Mutations in a helical minibinder directed against ribonuclease VapC

The site on the bacterial ribonuclease VapC posed a problem of mixed chemistry. Leucine, tryptophan and phenylalanine side chains lay among arginines, acidic residues and loop backbone, so a binder had to cover nonpolar surface while accommodating charges of both signs. All structures and binding outcomes described here came from computation, and none from measurement.

Target sequence: MTREIILDTGPLIALLNSRDPHHAWARAQWDAIEPPLLSCEAVLVEACFLARRLTPGGQSRVLDFVRRGALDLSFSLSDEIDAVDRLVSKYRDVPMSLADACLVRMSELHHASPVLTLDRDFTIYRRSRRQRIPLLSPGGDPCQPKRPIGSGSEG

Starting binder sequence: NDEEEEVEDFISFMYILMSTFKRKLKRKFKKKQISIEEAKEKMKEYLEFFKEEYEEVVKRSNPKNAEILKLYYESRVKSLQEFVKELEKEQ

Folding the sequences together gives this model.
Amino acid sequence: MTREIILDTGPLIALLNSRDPHHAWARAQWDAIEPPLLSCEAVLVEACFLARRLTPGGQSRVLDFVRRGALDLSFSLSDEIDAVDRLVSKYRDVPMSLADACLVRMSELHHASPVLTLDRDFTIYRRSRRQRIPLLSPGGDPCQPKRPIGSGSEG
Amino acid sequence: NDEEEEVEDFISFMYILMSTFKRKLKRKFKKKQISIEEAKEKMKEYLEFFKEEYEEVVKRSNPKNAEILKLYYESRVKSLQEFVKELEKEQ
Repeated sequence: MTREIILDTGPLIALLNSRDPHHAWARAQWDAIEPPLLSCEAVLVEACFLARRLTPGGQSRVLDFVRRGALDLSFSLSDEIDAVDRLVSKYRDVPMSLADACLVRMSELHHASPVLTLDRDFTIYRRSRRQRIPLLSPGGDPCQPKRPIGSGSEG
Repeated sequence: NDEEEEVEDFISFMYILMSTFKRKLKRKFKKKQISIEEAKEKMKEYLEFFKEEYEEVVKRSNPKNAEILKLYYESRVKSLQEFVKELEKEQ
């Protein structure tokens, strides 16, 4: 049956921005995936913020992805608040954003679903204590350590 | 990179949404979750949305880009109409 894919902010922005260095890659991933992609409101907030600055109507286009069934935001932060808080605390020194914590929790809830991301921090995060998170990213494999604190890679 | 980027971004945006619509519609139709009449009604609703998005982008476009967008829009409307006709033939 169709495997559900968990969507991070970076690839979402890459789909919307034709000049993004990862646009062609993101489009190829999209072509291979059966919508909807799973995501969360924290990612949507990040995507809206970035898209609004990139193109006229960018925020509305992100909202249309939800309205038109490309994204599923059924994940409930309030239902998962304890697990998300534990992840944020565990990864304080990375640091882990709220969006990343939600995506890691979604990976725990959707064990067969990889996270579609451009963020190398996902090679550091673990789900269910010690498990690697299955990822869809350019190159496919972890290849370098996480960059120092303050490097924004989600966009 | 000025207004040409906006045309390319719009095309990418609409590609994602139209592919989503087509895949979801075909899946529901093949699973007999919707009738052909329901599929046609959903297509009409989608085309109203597409028209609104097209008109907003055209308002911000120079004449060259407006012509590119017009050709794109007309082609994609026809493509979607044929897609639904093909679904009807497959039942």

The binder lay across the site with its first helix and reached the target's Asp64 and Arg68 with its second as well. A script chose the mutations, all in the binder, and each mutant was built from and compared with the current lead, initially the starting design.

Mutant 1. For predicted binding to the target, D9N was beneficial. In the binder's first helix, Asn9 made the same hydrogen bonds as Asp9, to the side chain and backbone of target Ser18, while binder Ser12 lost its bond to the backbone of target Leu15. These contacts did not explain the gain, although a neutral amide may have been cheaper to shield from water than a carboxylate. D9N was carried forward.

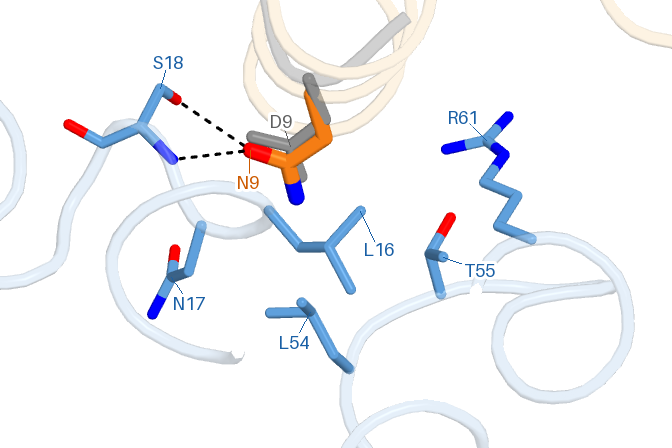
D9N near target Ser18, with the old side chain in gray, the new one in orange and target residues in blue. Each close-up shows one of several predicted models, with close polar atoms joined by dashes; the text counts only contacts that most of the models share.

Mutant 2. F13I was tried, and binding dropped sharply, per the model. Phe13, in the first helix, had rested against target Leu16, Arg61, Asp64 and Phe65, whereas isoleucine reached only Leu16 and Arg61. The shorter, branched side chain probably left part of this surface uncovered, and new polar contacts elsewhere did not compensate. The mutation was discarded.

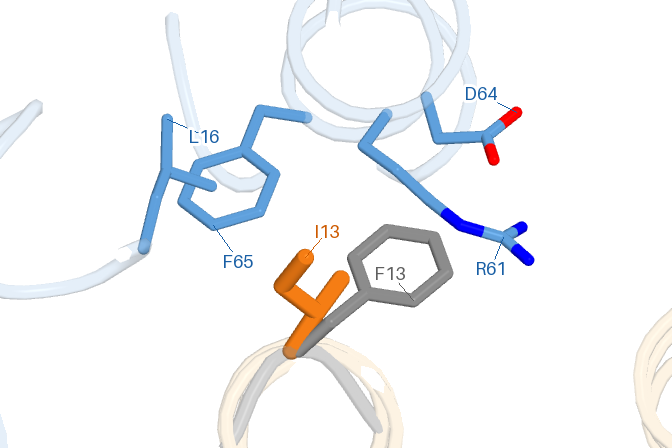
F13I with target Leu16, Arg61, Asp64 and Phe65.

Mutant 3. E6D+I16T+L17H had much lower predicted affinity than the current lead and was rejected. Glu6 had formed a hydrogen bond with target Thr55 and a salt bridge with target Arg61. Ile16 had touched the target's Trp30 and Phe65, and Leu17 its Asp64, Phe65 and Arg68. The mutant could not be placed reliably on the target, so its contacts were unknown. Two more polar side chains facing aromatic surface were a plausible cause, but no single mutation could be blamed.

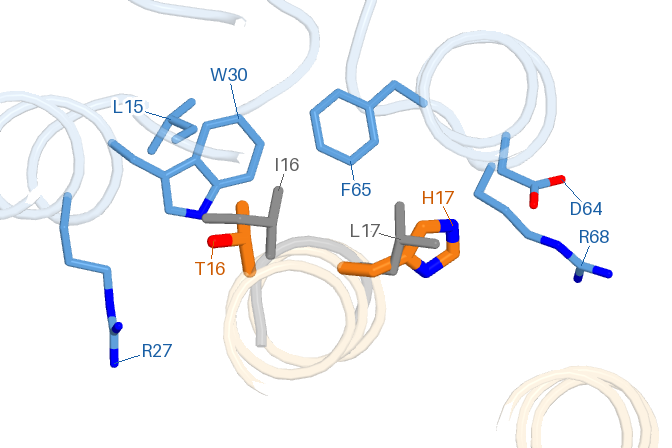
I16T+L17H, laid onto the earlier design's pose, near target Trp30, Asp64, Phe65 and Arg68.

Mutant 4. For modelled binding, F13I+R23K+F49W was inconsequential, and it was not kept. Ile13 again missed target Asp64 and Phe65. Lys23 retained the arginine's hydrogen bonds to the backbone of target Asp31 and Ile33, but not Trp30. In the second helix, Trp49 covered target Asp64 and Arg68 as phenylalanine had. Because F13I alone had been so costly, one or both of its companions presumably offset it.

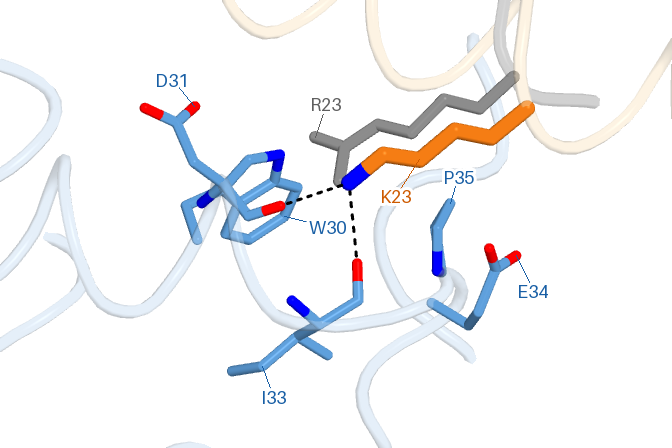
R23K beside the target segment from Trp30 to Pro35.

Mutant 5. When E8F was tried, computed binding fell. Glu8, early in the first helix, had made a hydrogen bond to target Ser18 and a salt bridge to target Arg19. Phenylalanine could make neither and only grazed Ser18, suggesting that this polar loop offered a ring little to lie against. Binder Glu5 picked up a salt bridge to Arg19, evidently without making up the loss, and Glu8 was retained.

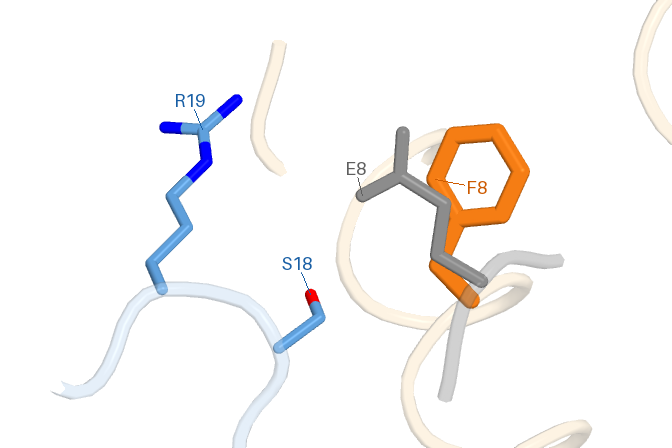
E8F next to target Ser18 and Arg19.

Mutant 6. Y15W was similar to the current lead in predicted affinity. Binder Tyr15 had leaned on target Arg27 and hydrogen-bonded to target Asp31. Tryptophan gave up that bond but spread over the target's Arg27, Trp30 and Asp31, so broader contact may have balanced the lost polar interaction. The lead was unchanged.

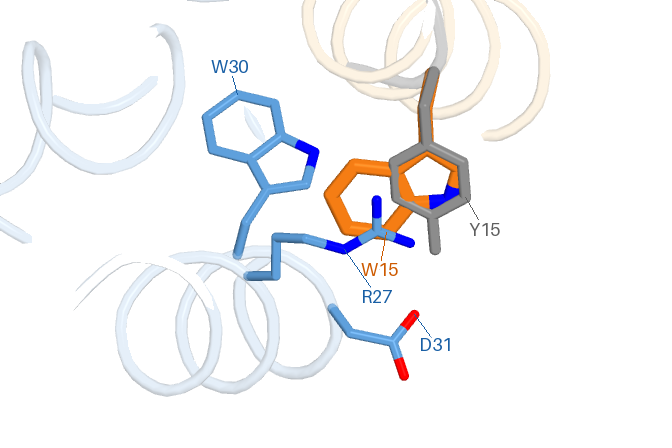
Y15W with target Arg27, Trp30 and Asp31.

Mutant 7. E6Y made no appreciable difference to predicted binding and was set aside. The glutamate's salt bridge to target Arg61 disappeared, while tyrosine lay along target Leu54, Thr55 and Pro56 and bonded to Thr55 through its backbone. This edge of the site appeared to accept either charge pairing or aromatic contact.

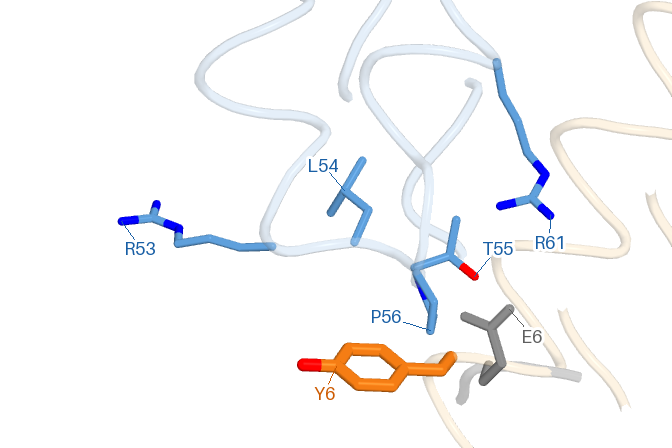
E6Y near target Leu54, Thr55, Pro56 and Arg61.

Mutant 8. I16A was tried, and the model indicated stronger binding. Despite its size, alanine kept the isoleucine's contacts with target Trp30 and Phe65, added target Leu15 and made a backbone hydrogen bond to Trp30. Binder Ser12 and Lys24 gained hydrogen bonds to target His23 and the backbone of target Gly69, respectively, although binder Ser19 lost its bond to Trp30. A small nonpolar side chain probably let the first helix settle closer. This mutant became the current lead.

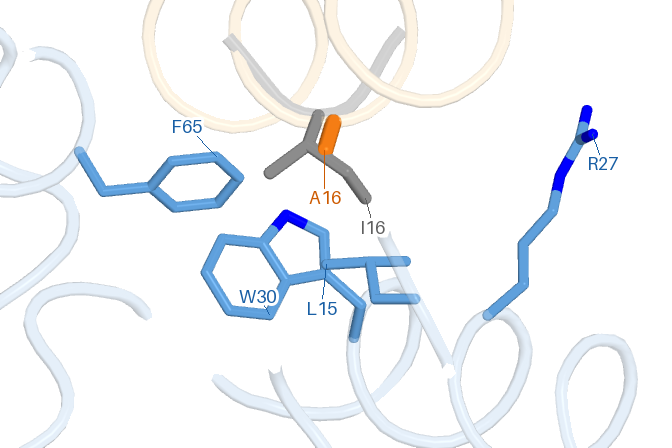
I16A with target Leu15, Trp30 and Phe65.

Mutant 9. F10D+F13Y+Y15F showed lower computed affinity than the current lead and was dropped. Asp10 replaced the phenylalanine's contact with target Arg61 by a salt bridge. Tyr13 preserved the ring's contacts and added a hydrogen bond to target Asp64, while Phe15 lacked the hydroxyl that had bonded to target Asp31. Binder Glu8 also lost its polar links to the target's Ser18 and Arg19. The new polar pairs thus did not secure a gain, though the loss could not be assigned to one mutation.

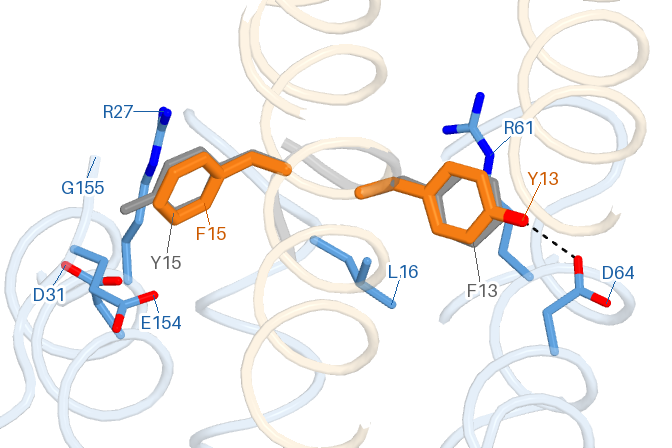
F13Y+Y15F among target Leu16, Arg27, Asp31, Arg61 and Asp64.

Mutant 10. For predicted binding, F49A was very harmful. From the second helix, Phe49 had covered target Asp64 and Arg68, whereas alanine scarcely reached Arg68. Binder Phe13 also lost touch with Asp64, and the hydrogen bonds gained by binder Ser12 and Lys24 in mutant 8 vanished. The ring probably both covered the target's charged side chains and steadied the neighboring interface. The lead kept its phenylalanine.

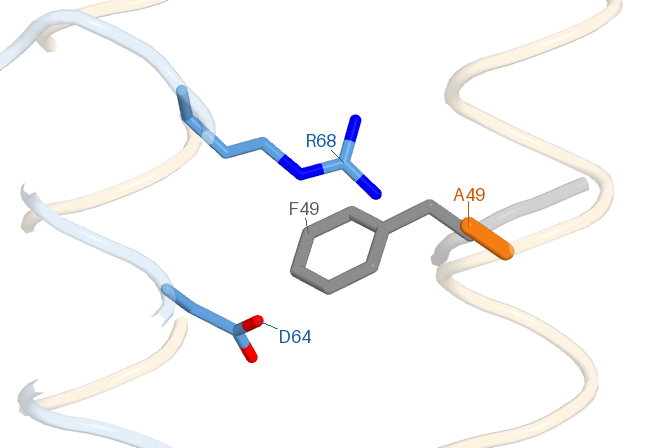
F49A opposite target Asp64 and Arg68.

Mutant 11. With E5D, modelled binding held steady. Near the start of the first helix, Asp5 touched target Arg19 as glutamate had and added a salt bridge to it, but binder Glu8 lost its own bridge to that arginine. One acid seemed simply to have taken over from another, and the mutation was not adopted.

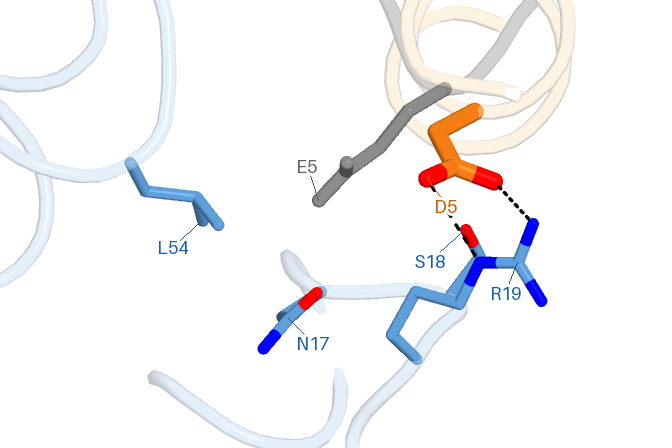
E5D beside the target loop containing Ser18 and Arg19.

Mutant 12. E45D had about the same predicted affinity as the current lead and was not retained. Both acids, in the second helix, made only glancing contact with target Arg68, so shortening the side chain while keeping its charge presumably had little to disturb.

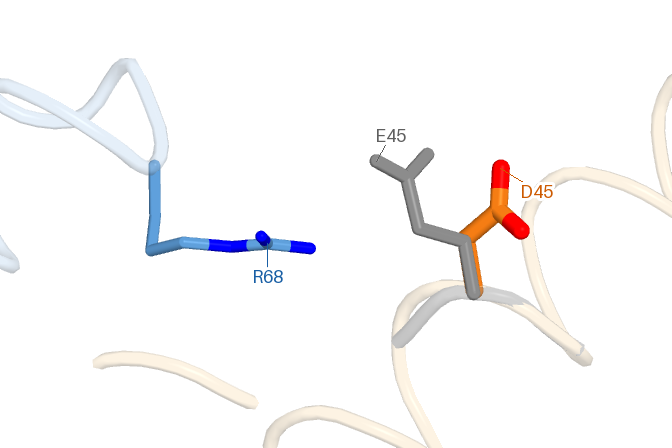
E45D and target Arg68.

Mutant 13. F10Q was harmful to computed binding and was rejected. Phe10, in the first helix, had lain against target Arg61, and glutamine hydrogen-bonded to that residue instead, with no contact changes elsewhere. An arginine's flat guanidinium group and aliphatic stem can both sit favorably against a ring, which may have been worth more than a bond competing with water. This reading also fitted mutant 9, which had carried aspartate here.

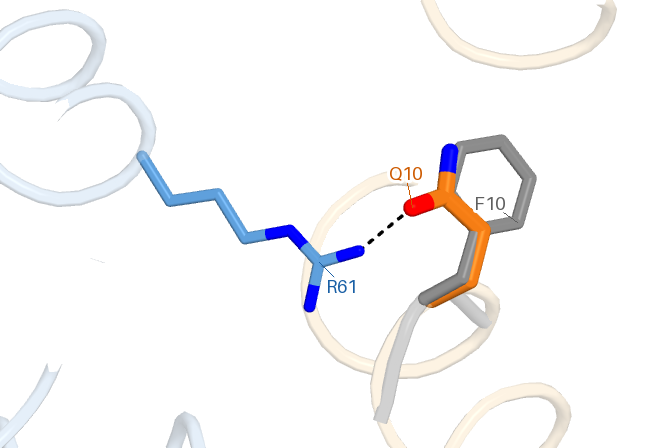
F10Q and target Arg61.

Mutant 14. F49W was tried alone, and binding rose, per the model. Tryptophan met the same target residues as phenylalanine, Asp64 and Arg68, so no new partner accounted for the gain. Its larger ring may have covered them more fully, consistent with the heavy loss on truncation to alanine and with possible compensation in mutant 4. F49W joined D9N and I16A in the lead.

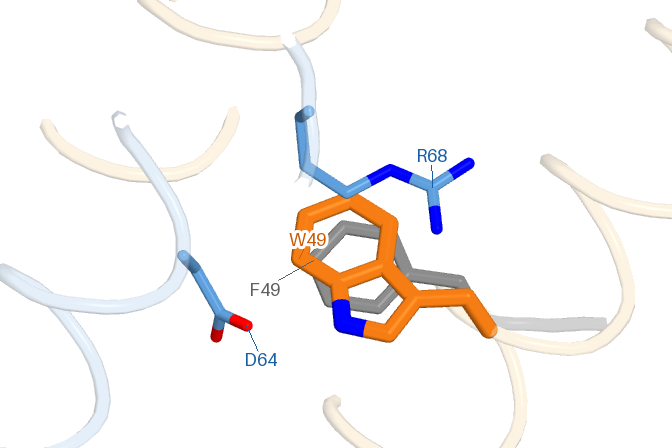
F49W with target Asp64 and Arg68.

Mutant 15. Y15W+R23K+Y46F had higher predicted affinity than the current lead, and all three mutations were kept. Trp15 again traded the hydrogen bond to target Asp31 for contact with target Trp30. Lys23 lost the arginine's salt bridge to target Glu34 but still touched the target's Pro35 and bonded to the backbone of its Trp30, Asp31 and Ile33, where carbonyl oxygens would suit a cation. Phe46, like tyrosine, only brushed target Arg68. Y15W had been neutral in an earlier lead and the other two were never tested alone, so the source of the gain remained unresolved.

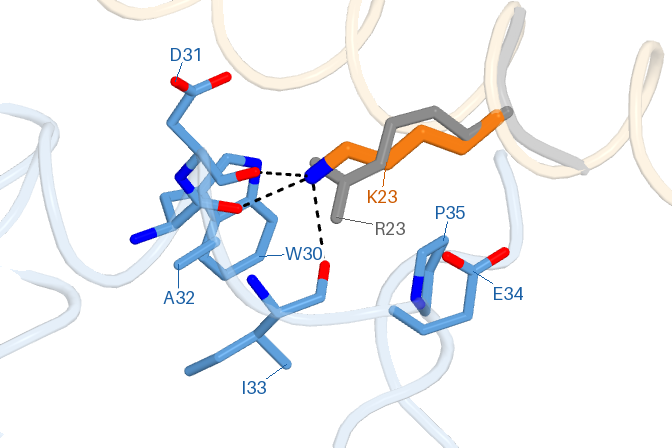
R23K with target Trp30, Asp31, Ile33, Glu34 and Pro35.

Mutant 16. For predicted binding, E53R was inconsequential. Glu53, in the second helix, had sat near the like charge of target Asp64. Arginine formed a salt bridge there but came close to target Arg67, probably exchanging one repulsion for another. The lead stayed as it was.

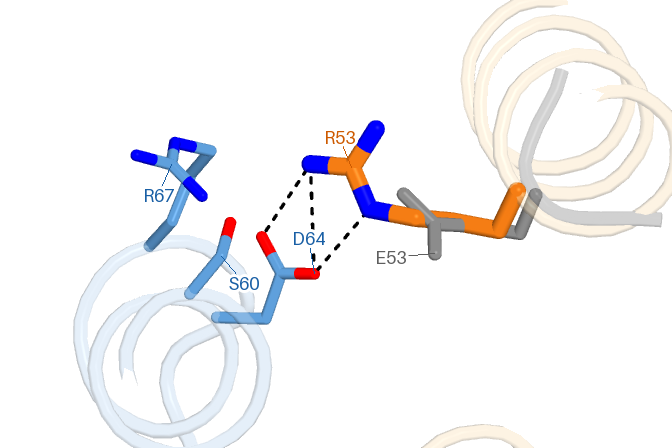
E53R near target Asp64 and Arg67.

The best design overall was mutant 15, which carried D9N+Y15W+I16A+R23K+Y46F+F49W. Its interface was modelled with confidence, and its predicted binding was far better than that of the starting design.

Final binder sequence: NDEEEEVENFISFMWALMSTFKKKLKRKFKKKQISIEEAKEKMKEFLEWFKEEYEEVVKRSNPKNAEILKLYYESRVKSLQEFVKELEKEQ

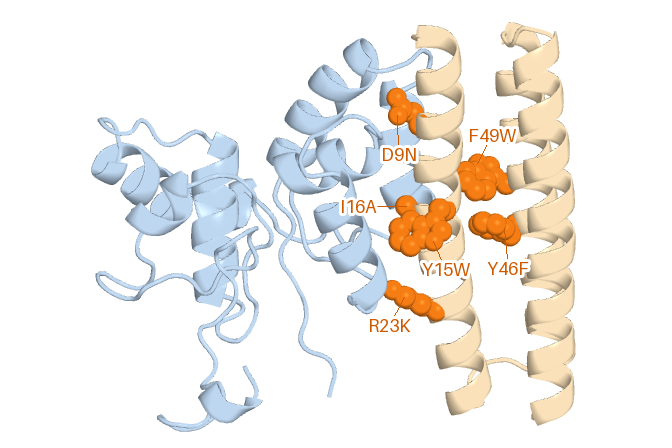
The final complex, with the target in pale blue, the binder in pale orange and side chains differing from the start as orange spheres.

The predictions favored a binder with aromatic rings over the target's Arg61 to Arg68 stretch: Phe10 against Arg61, Phe13 spanning Leu16, Arg61, Asp64 and Phe65, and a large ring at binder position 49, preferably tryptophan, over Asp64 and Arg68. Facing target Trp30 and Phe65, they preferred alanine to isoleucine at binder position 16, with Leu17 retained alongside. At the target's Ser18 and Arg19 loop they favored polar partners, namely acidic Glu8 and neutral Asn9. The best design also placed an aromatic residue at binder position 15 and a cation at 23, against the backbone following target Trp30, although their individual contributions were not established. Binder positions 5, 6, 45 and 53 tolerated the substitutions tried. The changes to avoid were shrinking the binder's rings at 13 or 49, making 10 polar, putting a ring at 8 and, less certainly, making 16 and 17 polar together. An added salt bridge or hydrogen bond was not in itself enough to improve predicted binding.